# Substitutions in a minibinder against translation initiation factor IF-1

The binder covers a patch of strands and adjoining loops on translation initiation factor IF-1 from a Candidatus Parcubacteria bacterium. This surface mixes aliphatic and charged side chains with a loop bearing tyrosine and glycine. Two helices of the 89-residue binder lie against it. All structures and binding outcomes described here are computed rather than measured.

Target sequence: MSNQDKEGKIILNGIVIESLPDTHFRVQLEDGAVLLAYMSGKMKYNRIRIYVGDKVEIELDSYGGKPKLIRRK

Starting binder: GEEEEEELLRRAARELERLQEEFGDEVEKVKKRLKERPSPKGKEIERLFKERQQLFLKAARASRRDLAKYEKYMKQAKEKGRQALRLAQ

Modelled complex:
């Protein structure tokens, strides 16, 4: 992980492996990590539907926290 | 056996998710306090949280595959967090 993170956010690519209640998802990242992520408010507002197997972008705070699922690819 | 190892890895995965939320809550509380009352230690606190996050992601990579690596990285992550919180006090 780089000390060059702009604005303290990291964008990671992954695949949804499990859909959970309240727009939460388990996402497997390219490096094999599995994180719990939640759908961004923007995606909820736009009524985007996410299914198991979808390729997604996860926004992660470089300081910690629960990643936001910000884009379906 | 294989079943016991699988259960221990599942426990690690559950711990990872719980700590993910806890670490995030800690960061948000400290960020709020530092915004209200800046500290000369602010950069060091941020560096320690960044280091914790890097170690946390290594632990996450290991959490379903290698219990020993998970425990190693998570122990190191927790130590970085404790250091950051002490400086933020």
């Amino acid at each position: 992980m780089s000390n060059q993170d702009k604005e303290g956010k990291i964008i990671l690519n992954g695949i949804v492996i499990e859909s959970l209640p309240d727009t939460h998802f388990r996402v497997q990242l390219e490096d094999g990590a599995v994180l719990l992520a939640y759908m961004s408010g923007k995606m909820k507002y736009n009524r985007i539907r996410i299914y198991v197997g979808d390729k997604v972008e996860i926004e992660l705070d470089s300081y910690g926290g629960k990643p936001k699922l910000i884009r379906r690819k | 056996g294989e079943e016991e190892e699988e259960e221990l890895l599942r426990r690690a995965a559950r711990e990872l998710e719980r700590l993910q939320e806890e670490f995030g809550d800690e960061v948000e509380k400290v960020k709020k306090r530092l915004k209200e009352r800046p500290s000369p230690k602010g950069k060091e606190i941020e560096r320690l949280f960044k280091e914790r996050q890097q170690l946390f992601l290594k632990a996450a990579r290991a959490s379903r595959r290698d219990l020993a690596k998970y425990e190693k990285y998570m122990k190191q992550a927790k130590e970085k967090g404790r250091q950051a919180l002490r400086l933020a006090q």

Each round modifies the parent sequence, the best design so far, and is compared with it. Substitutions always refer to the binder and are discarded unless stated otherwise.

## Round 1

Glu17Ser + Gln20Arg + Glu46Asp alters three contacts: a salt bridge to target Arg26, a hydrogen bond to the target Leu36 backbone, and packing against target Tyr63. The variant is predicted to bind far worse. No reliable complex emerges, and the responsible substitution cannot be singled out.

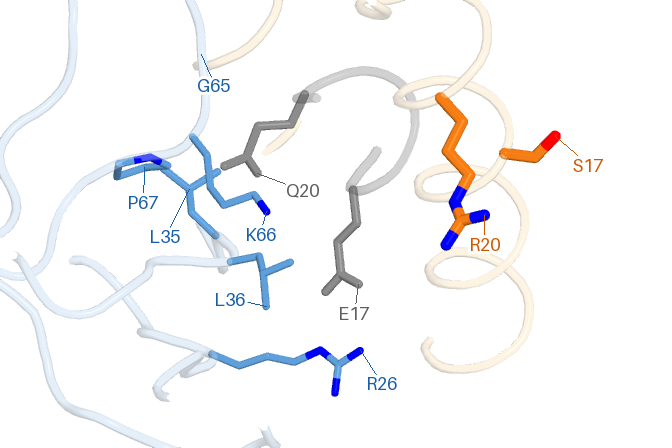
Gln20Arg and Glu17Ser overlaid on the parent pose near target Arg26, Leu36 and Lys66, with old side chains gray, new ones orange and target residues blue. The close-ups each come from a single predicted structure, whose polar contacts are dashed; the description keeps to bonds found in a majority of the models.

## Round 2

In Gln20Met + Gly24Tyr + Phe49Leu, the original glutamine bonds to the target Leu36 backbone, the glycine grazes target Gly64 and Gly65, and the phenylalanine meets target Tyr63. The combination is predicted to be deleterious. The new side chains contact target Pro67, Gly65 and Tyr63, respectively, which may not compensate for the lost hydrogen bond.

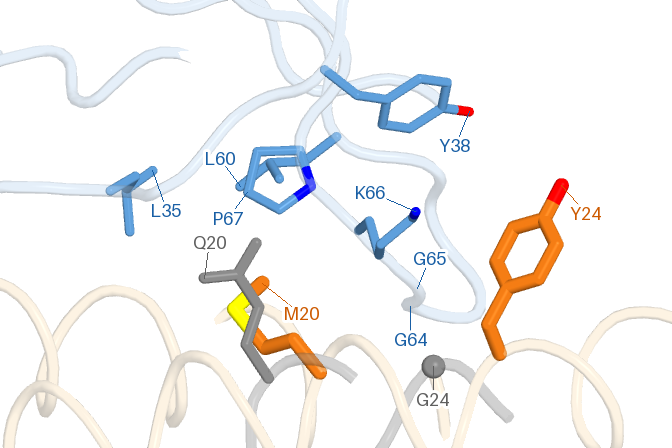
Gln20Met and Gly24Tyr beside target Gly65, Lys66 and Pro67.

## Round 3

Leu34Glu + Glu46Lys + Ser63Val replaces two residues without steady target contacts, along with binder Glu46, which rests against target Tyr63. This variant is expected to be a stronger binder and becomes the parent sequence.

Binder Lys46 keeps the tyrosine contact and hydrogen-bonds to target Ser62, while binder Glu34 only brushes the tyrosine and binder Val63 makes no steady contact. Elsewhere, binder Asp25 gains a salt bridge to target Lys66, and binder Gln53 loses its bond to the target Asp61 backbone. Lysine's reach and hydrogen-bond donation may help, but its contribution is not isolated.

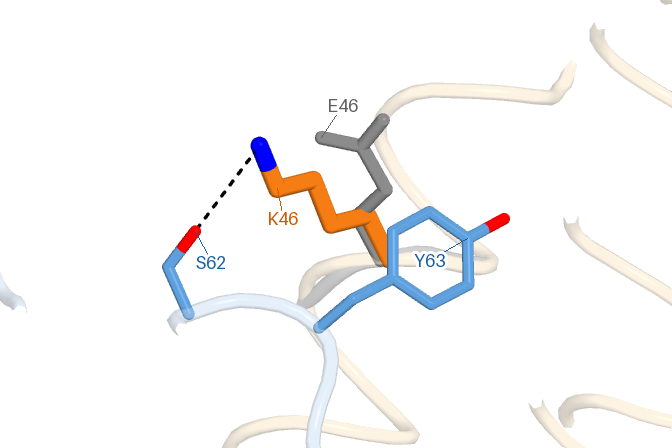
Glu46Lys near target Ser62 and Tyr63, with the earlier binder overlaid on the new pose.

## Round 4

Gln53Lys changes a residue nestled against target Leu60 and Gly64. Predicted binding is far worse, with no dependable placement of the binder. This close-fitting site plausibly accommodates a neutral amide better than a longer, charged side chain.

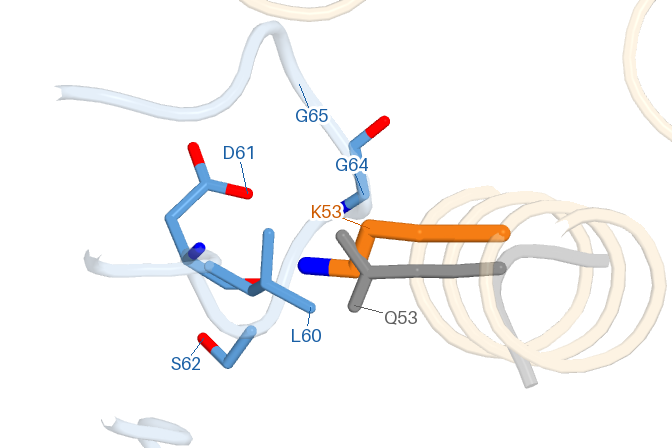
Gln53Lys overlaid on the parent pose near target Leu60, Asp61 and Gly64.

## Round 5

Leu16Lys replaces a leucine that only skims target Val34. The substitution is predicted to be strongly deleterious, leaving the binding mode uncertain. So slight a contact does not explain the result, although the leucine might support the binder's own fold.

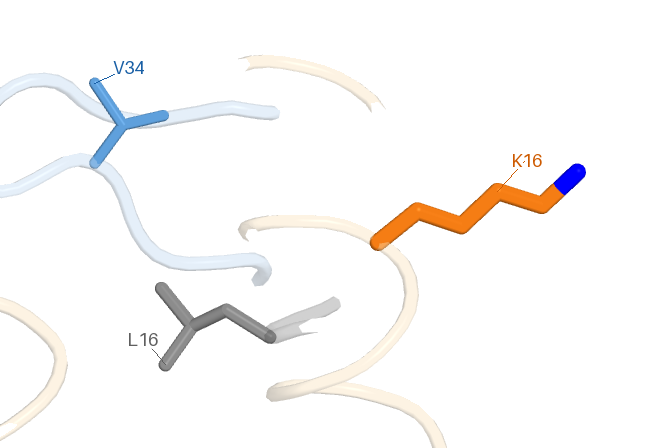
Leu16Lys overlaid on the parent pose beside target Val34.

## Round 6

Glu17Val acts on the glutamate that pairs with target Arg26 and lies against target Leu36. A much weaker binder is expected. Valine preserves the leucine contact but cannot form the salt bridge, and binder Glu21 also loses its bridge to target Lys66. Nonpolar packing alone appears insufficient at position 17.

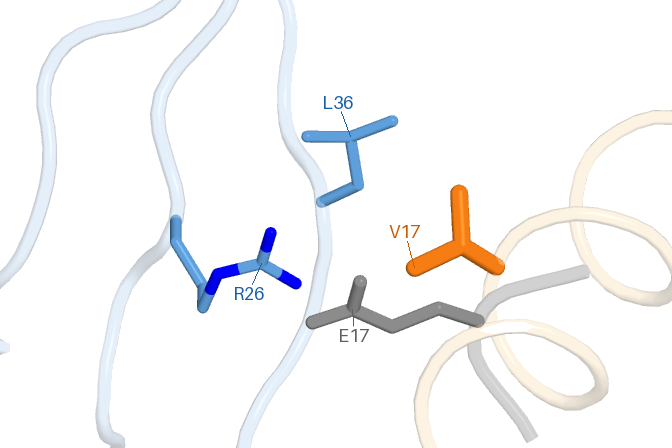
Glu17Val with target Arg26 and Leu36.

## Round 7

Leu16Ile + Glu17Arg + Gln53Phe affects the light contact with target Val34, the bridge to target Arg26, and packing against target Leu60 and Gly64. The variant is far inferior by the score and lacks a credible pose. Repulsion between the arginines and crowding by phenylalanine are both possible causes.

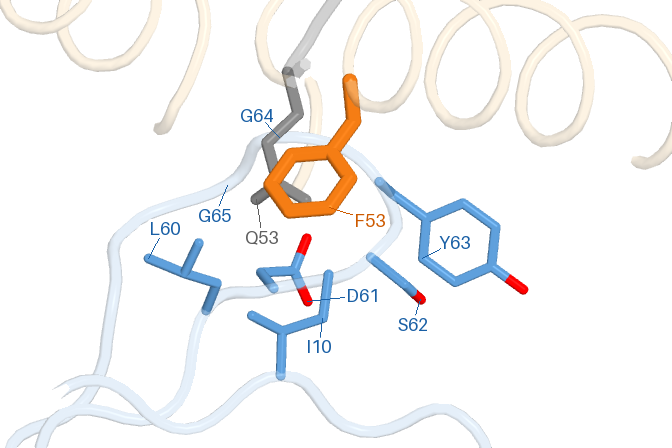
Gln53Phe among target Ile10, Leu60 and Gly64.

## Round 8

With Glu17Met + Gln53Arg + Arg61His, the partners of target Arg26, Leu60 and Asp31 change together. Binding is predicted to be much worse, and no convincing complex forms. Methionine and a mostly neutral histidine are unlikely to sustain the two original salt bridges.

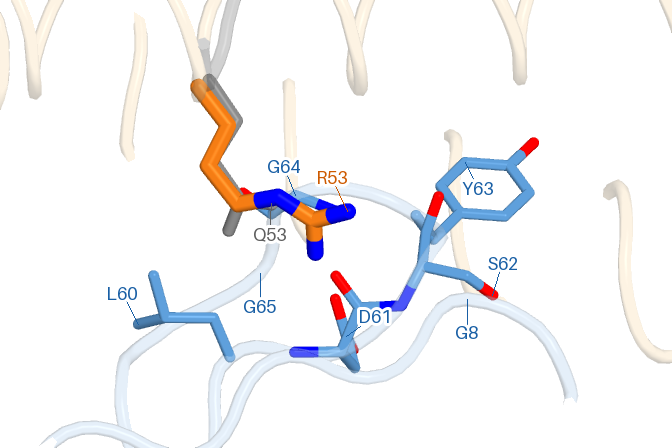
Gln53Arg overlaid on the parent pose near target Leu60, Asp61 and Gly64.

## Round 9

Gln20Phe + Glu34Lys + Arg64Thr replaces the glutamine bonded to the target Leu36 backbone and two residues with only glancing contacts. The set is predicted to be strongly deleterious. Phenylalanine lies against target Leu35, Leu60 and Pro67, while the other new residues make little or no contact. Added hydrophobic surface may be a poor exchange for the hydrogen bond, though the effects are not separable.

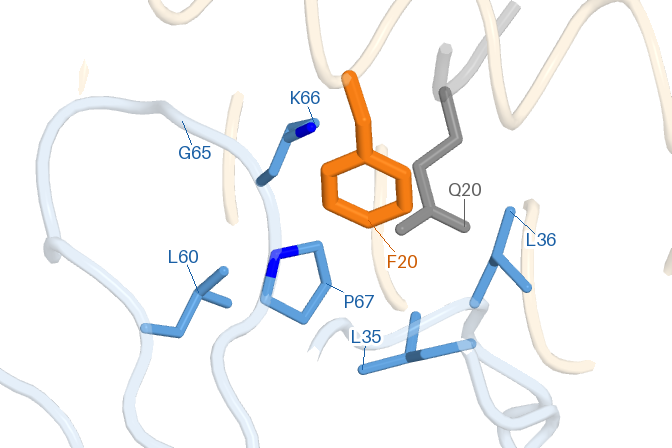
Gln20Phe amid target Leu35, Leu36, Leu60 and Pro67.

## Round 10

Glu17Asp + Glu21Thr + Val27Ser involves salt bridges to target Arg26 and Lys66 and a valine lying along target Tyr63 to Gly65. The combination is predicted to be neutral, so the parent sequence stands.

Aspartate retains the bridge to target Arg26, suggesting that charge matters more than length here. Threonine gives up the other bridge, while serine hydrogen-bonds to the target Tyr63 backbone. Gains and losses may cancel.

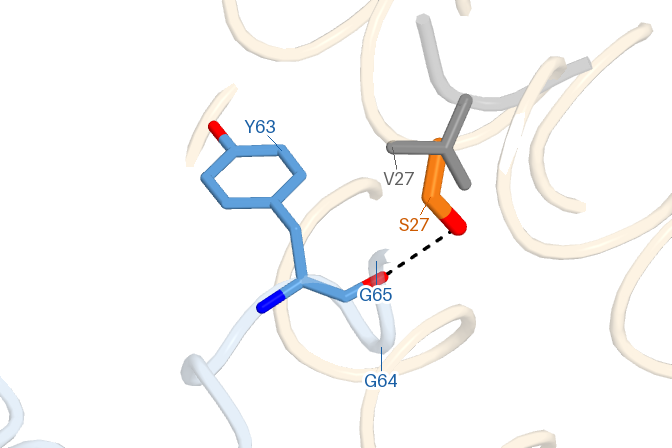
Val27Ser alongside target Tyr63, Gly64 and Gly65.

## Round 11

Phe56Tyr adds a hydroxyl to a ring resting on target Leu35. The variant is expected to be a far weaker binder. The ring contact survives, but binder Gln20, Glu21 and Val27 each lose an interaction. A polar group may fit this nonpolar spot poorly and shift the first helix.

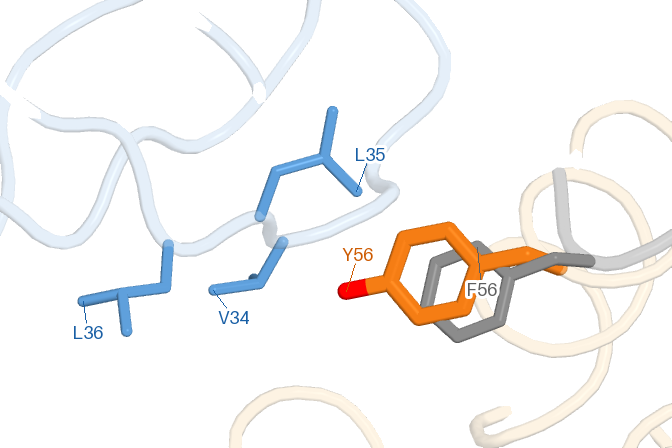
Phe56Tyr next to target Val34, Leu35 and Leu36.

## Round 12

Glu17Lys + Val27Gln + Glu34Trp changes the partner of target Arg26, the valine along the target's tyrosine loop, and a glutamate grazing target Tyr63. By the score it is far inferior, and its pose is unresolved. Placing a positive charge opposite the arginine probably contributes.

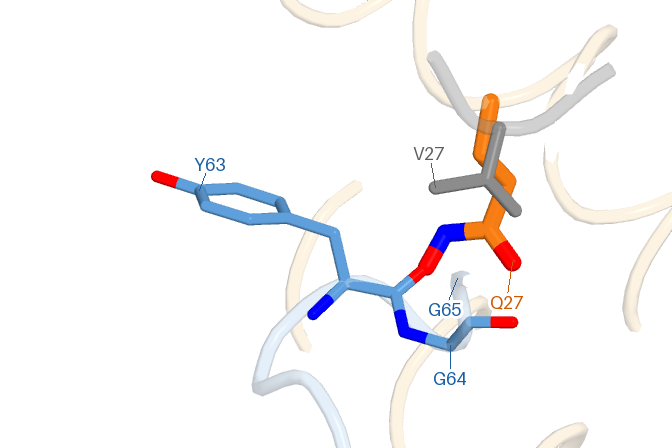
Val27Gln with target Tyr63, Gly64 and Gly65.

## Round 13

The residues replaced in Glu17Met + Gln20Arg + Arg61Leu make polar interactions with the target's Arg26, Leu36 backbone and Asp31. The variant is predicted to bind far worse. It has no trustworthy pose, perhaps because three anchors are disturbed at once.

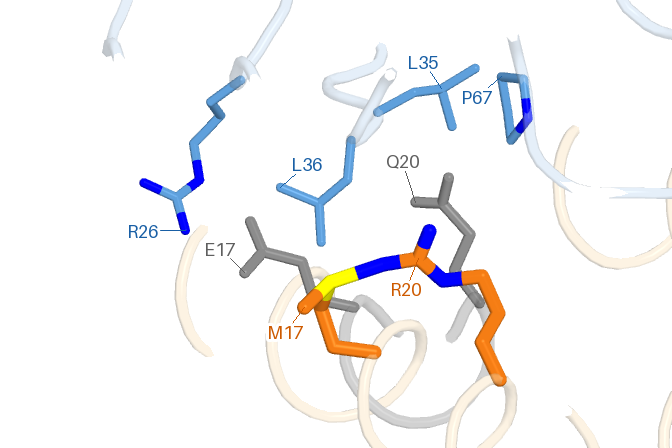
Gln20Arg and Glu17Met overlaid on the parent pose near target Arg26, Leu36 and Pro67.

## Round 14

Lys46Arg + Phe49Ala + Gln53Asn alters residues contacting target Ser62, Tyr63 and Gly64, respectively. A strongly deleterious effect is predicted, without a reliable complex. The shorter alanine and asparagine may leave this target loop poorly supported.

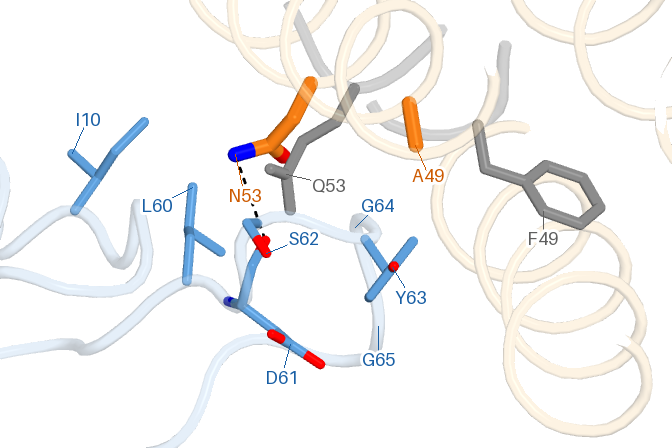
Gln53Asn and Phe49Ala near target Leu60, Tyr63 and Gly64.

## Round 15

Asp25Asn + Phe49Arg + Arg64Asn involves a salt bridge to target Lys66, packing against target Tyr63, and faint contacts with target Gly32 and Val34. Much weaker binding is expected, and the binder cannot be placed with confidence. Loss of the acid or the aromatic ring could be responsible.

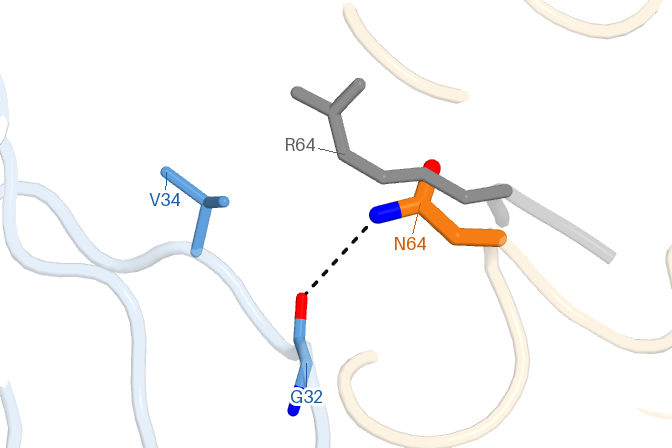
Arg64Asn beside target Gly32 and Val34.

## Round 16

Gln54Leu changes a residue with no persistent target contact. It is predicted to be beneficial and is carried into the parent sequence. Leucine lightly touches target Ile10. Binder Lys50, Gln53 and Arg65 gain hydrogen bonds to the target backbone at Asp61, Gly65 and Asp31, respectively, while binder Lys46 loses its bond to target Ser62 and binder Leu57 leaves target Leu60. The benefit may come more from subtle reseating of the helix than from the small new contact.

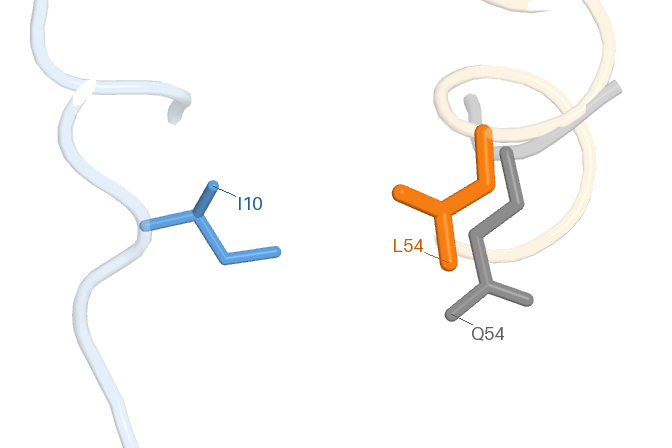
Gln54Leu near target Ile10.

## Round 17

Gln20Leu replaces the glutamine that lies against target Leu36 and bonds to its backbone. The variant is predicted to bind far worse. Leucine merely grazes target Leu35, and binder Phe56 loses its contact with that residue. This single substitution supports a role for the amide's hydrogen bond, consistent with rounds 2 and 9.

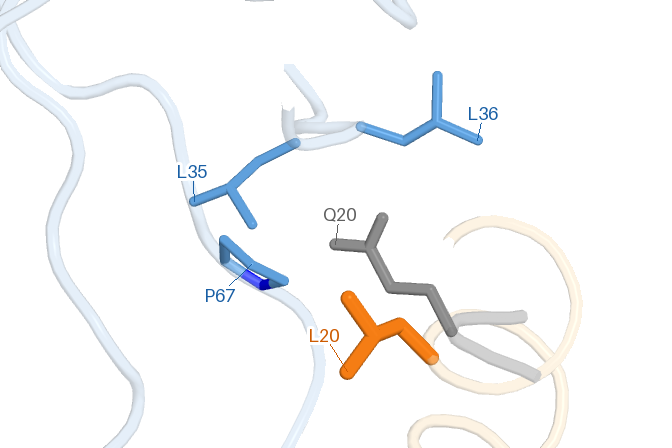
Gln20Leu with target Leu35, Leu36 and Pro67.

## Round 18

Glu21Ser shortens a side chain that, in this parent sequence, rests on target Leu36. The result is inferior by the score. Serine only brushes target Lys66, and binder Phe56 and Arg65 lose their interactions with target Leu35 and Asp31. Reduced reach may matter, although threonine is tolerated here in round 10, with other substitutions and an earlier parent.

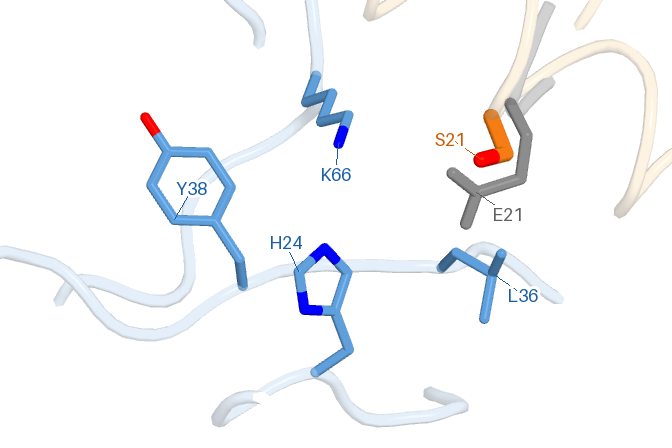
Glu21Ser among target His24, Leu36, Tyr38 and Lys66.

## The final design and the target's preferences

The best design comes from round 16 and carries Leu34Glu + Glu46Lys + Gln54Leu + Ser63Val. It is predicted to bind far better than the starting design, with a confidently modelled interface.

Final binder: GEEEEEELLRRAARELERLQEEFGDEVEKVKKREKERPSPKGKEIKRLFKERQLLFLKAARAVRRDLAKYEKYMKQAKEKGRQALRLAQ

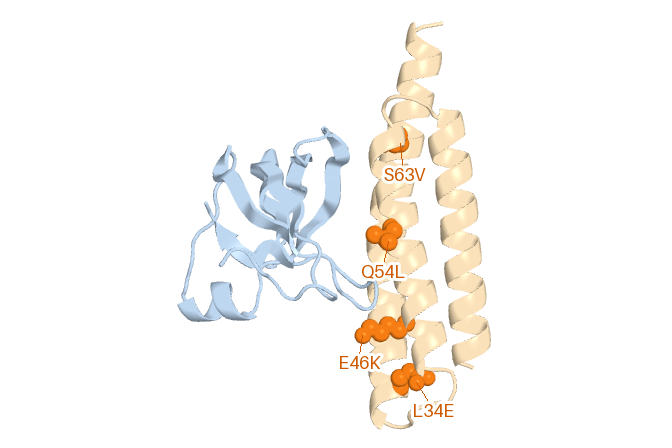
The final complex, with the target pale blue, the binder pale orange and side chains that differ from the start as orange spheres.

The predictions favor specific polar anchors around a nonpolar patch. On the first helix, these are an acid at binder position 17 facing target Arg26 and a glutamine at 20 bonding to the target Leu36 backbone, with glutamate preferred to serine at 21. On the second, they favor glutamine at 53 against the target loop, leucine at 54 near target Ile10, and phenylalanine at 56 on target Leu35.

Binder Val27, Lys31, Lys46 and Phe49 surround target Tyr63, while binder Asp25, Lys31 and Arg61 complement target Lys66, Asp61 and Asp31. None of these is tested alone, so their individual importance is less certain.

The predictions disfavor removing or reversing the charge at binder position 17, exchanging the amide at 20 for a hydrophobic group, placing lysine at 16 or 53, and adding a hydroxyl at 56.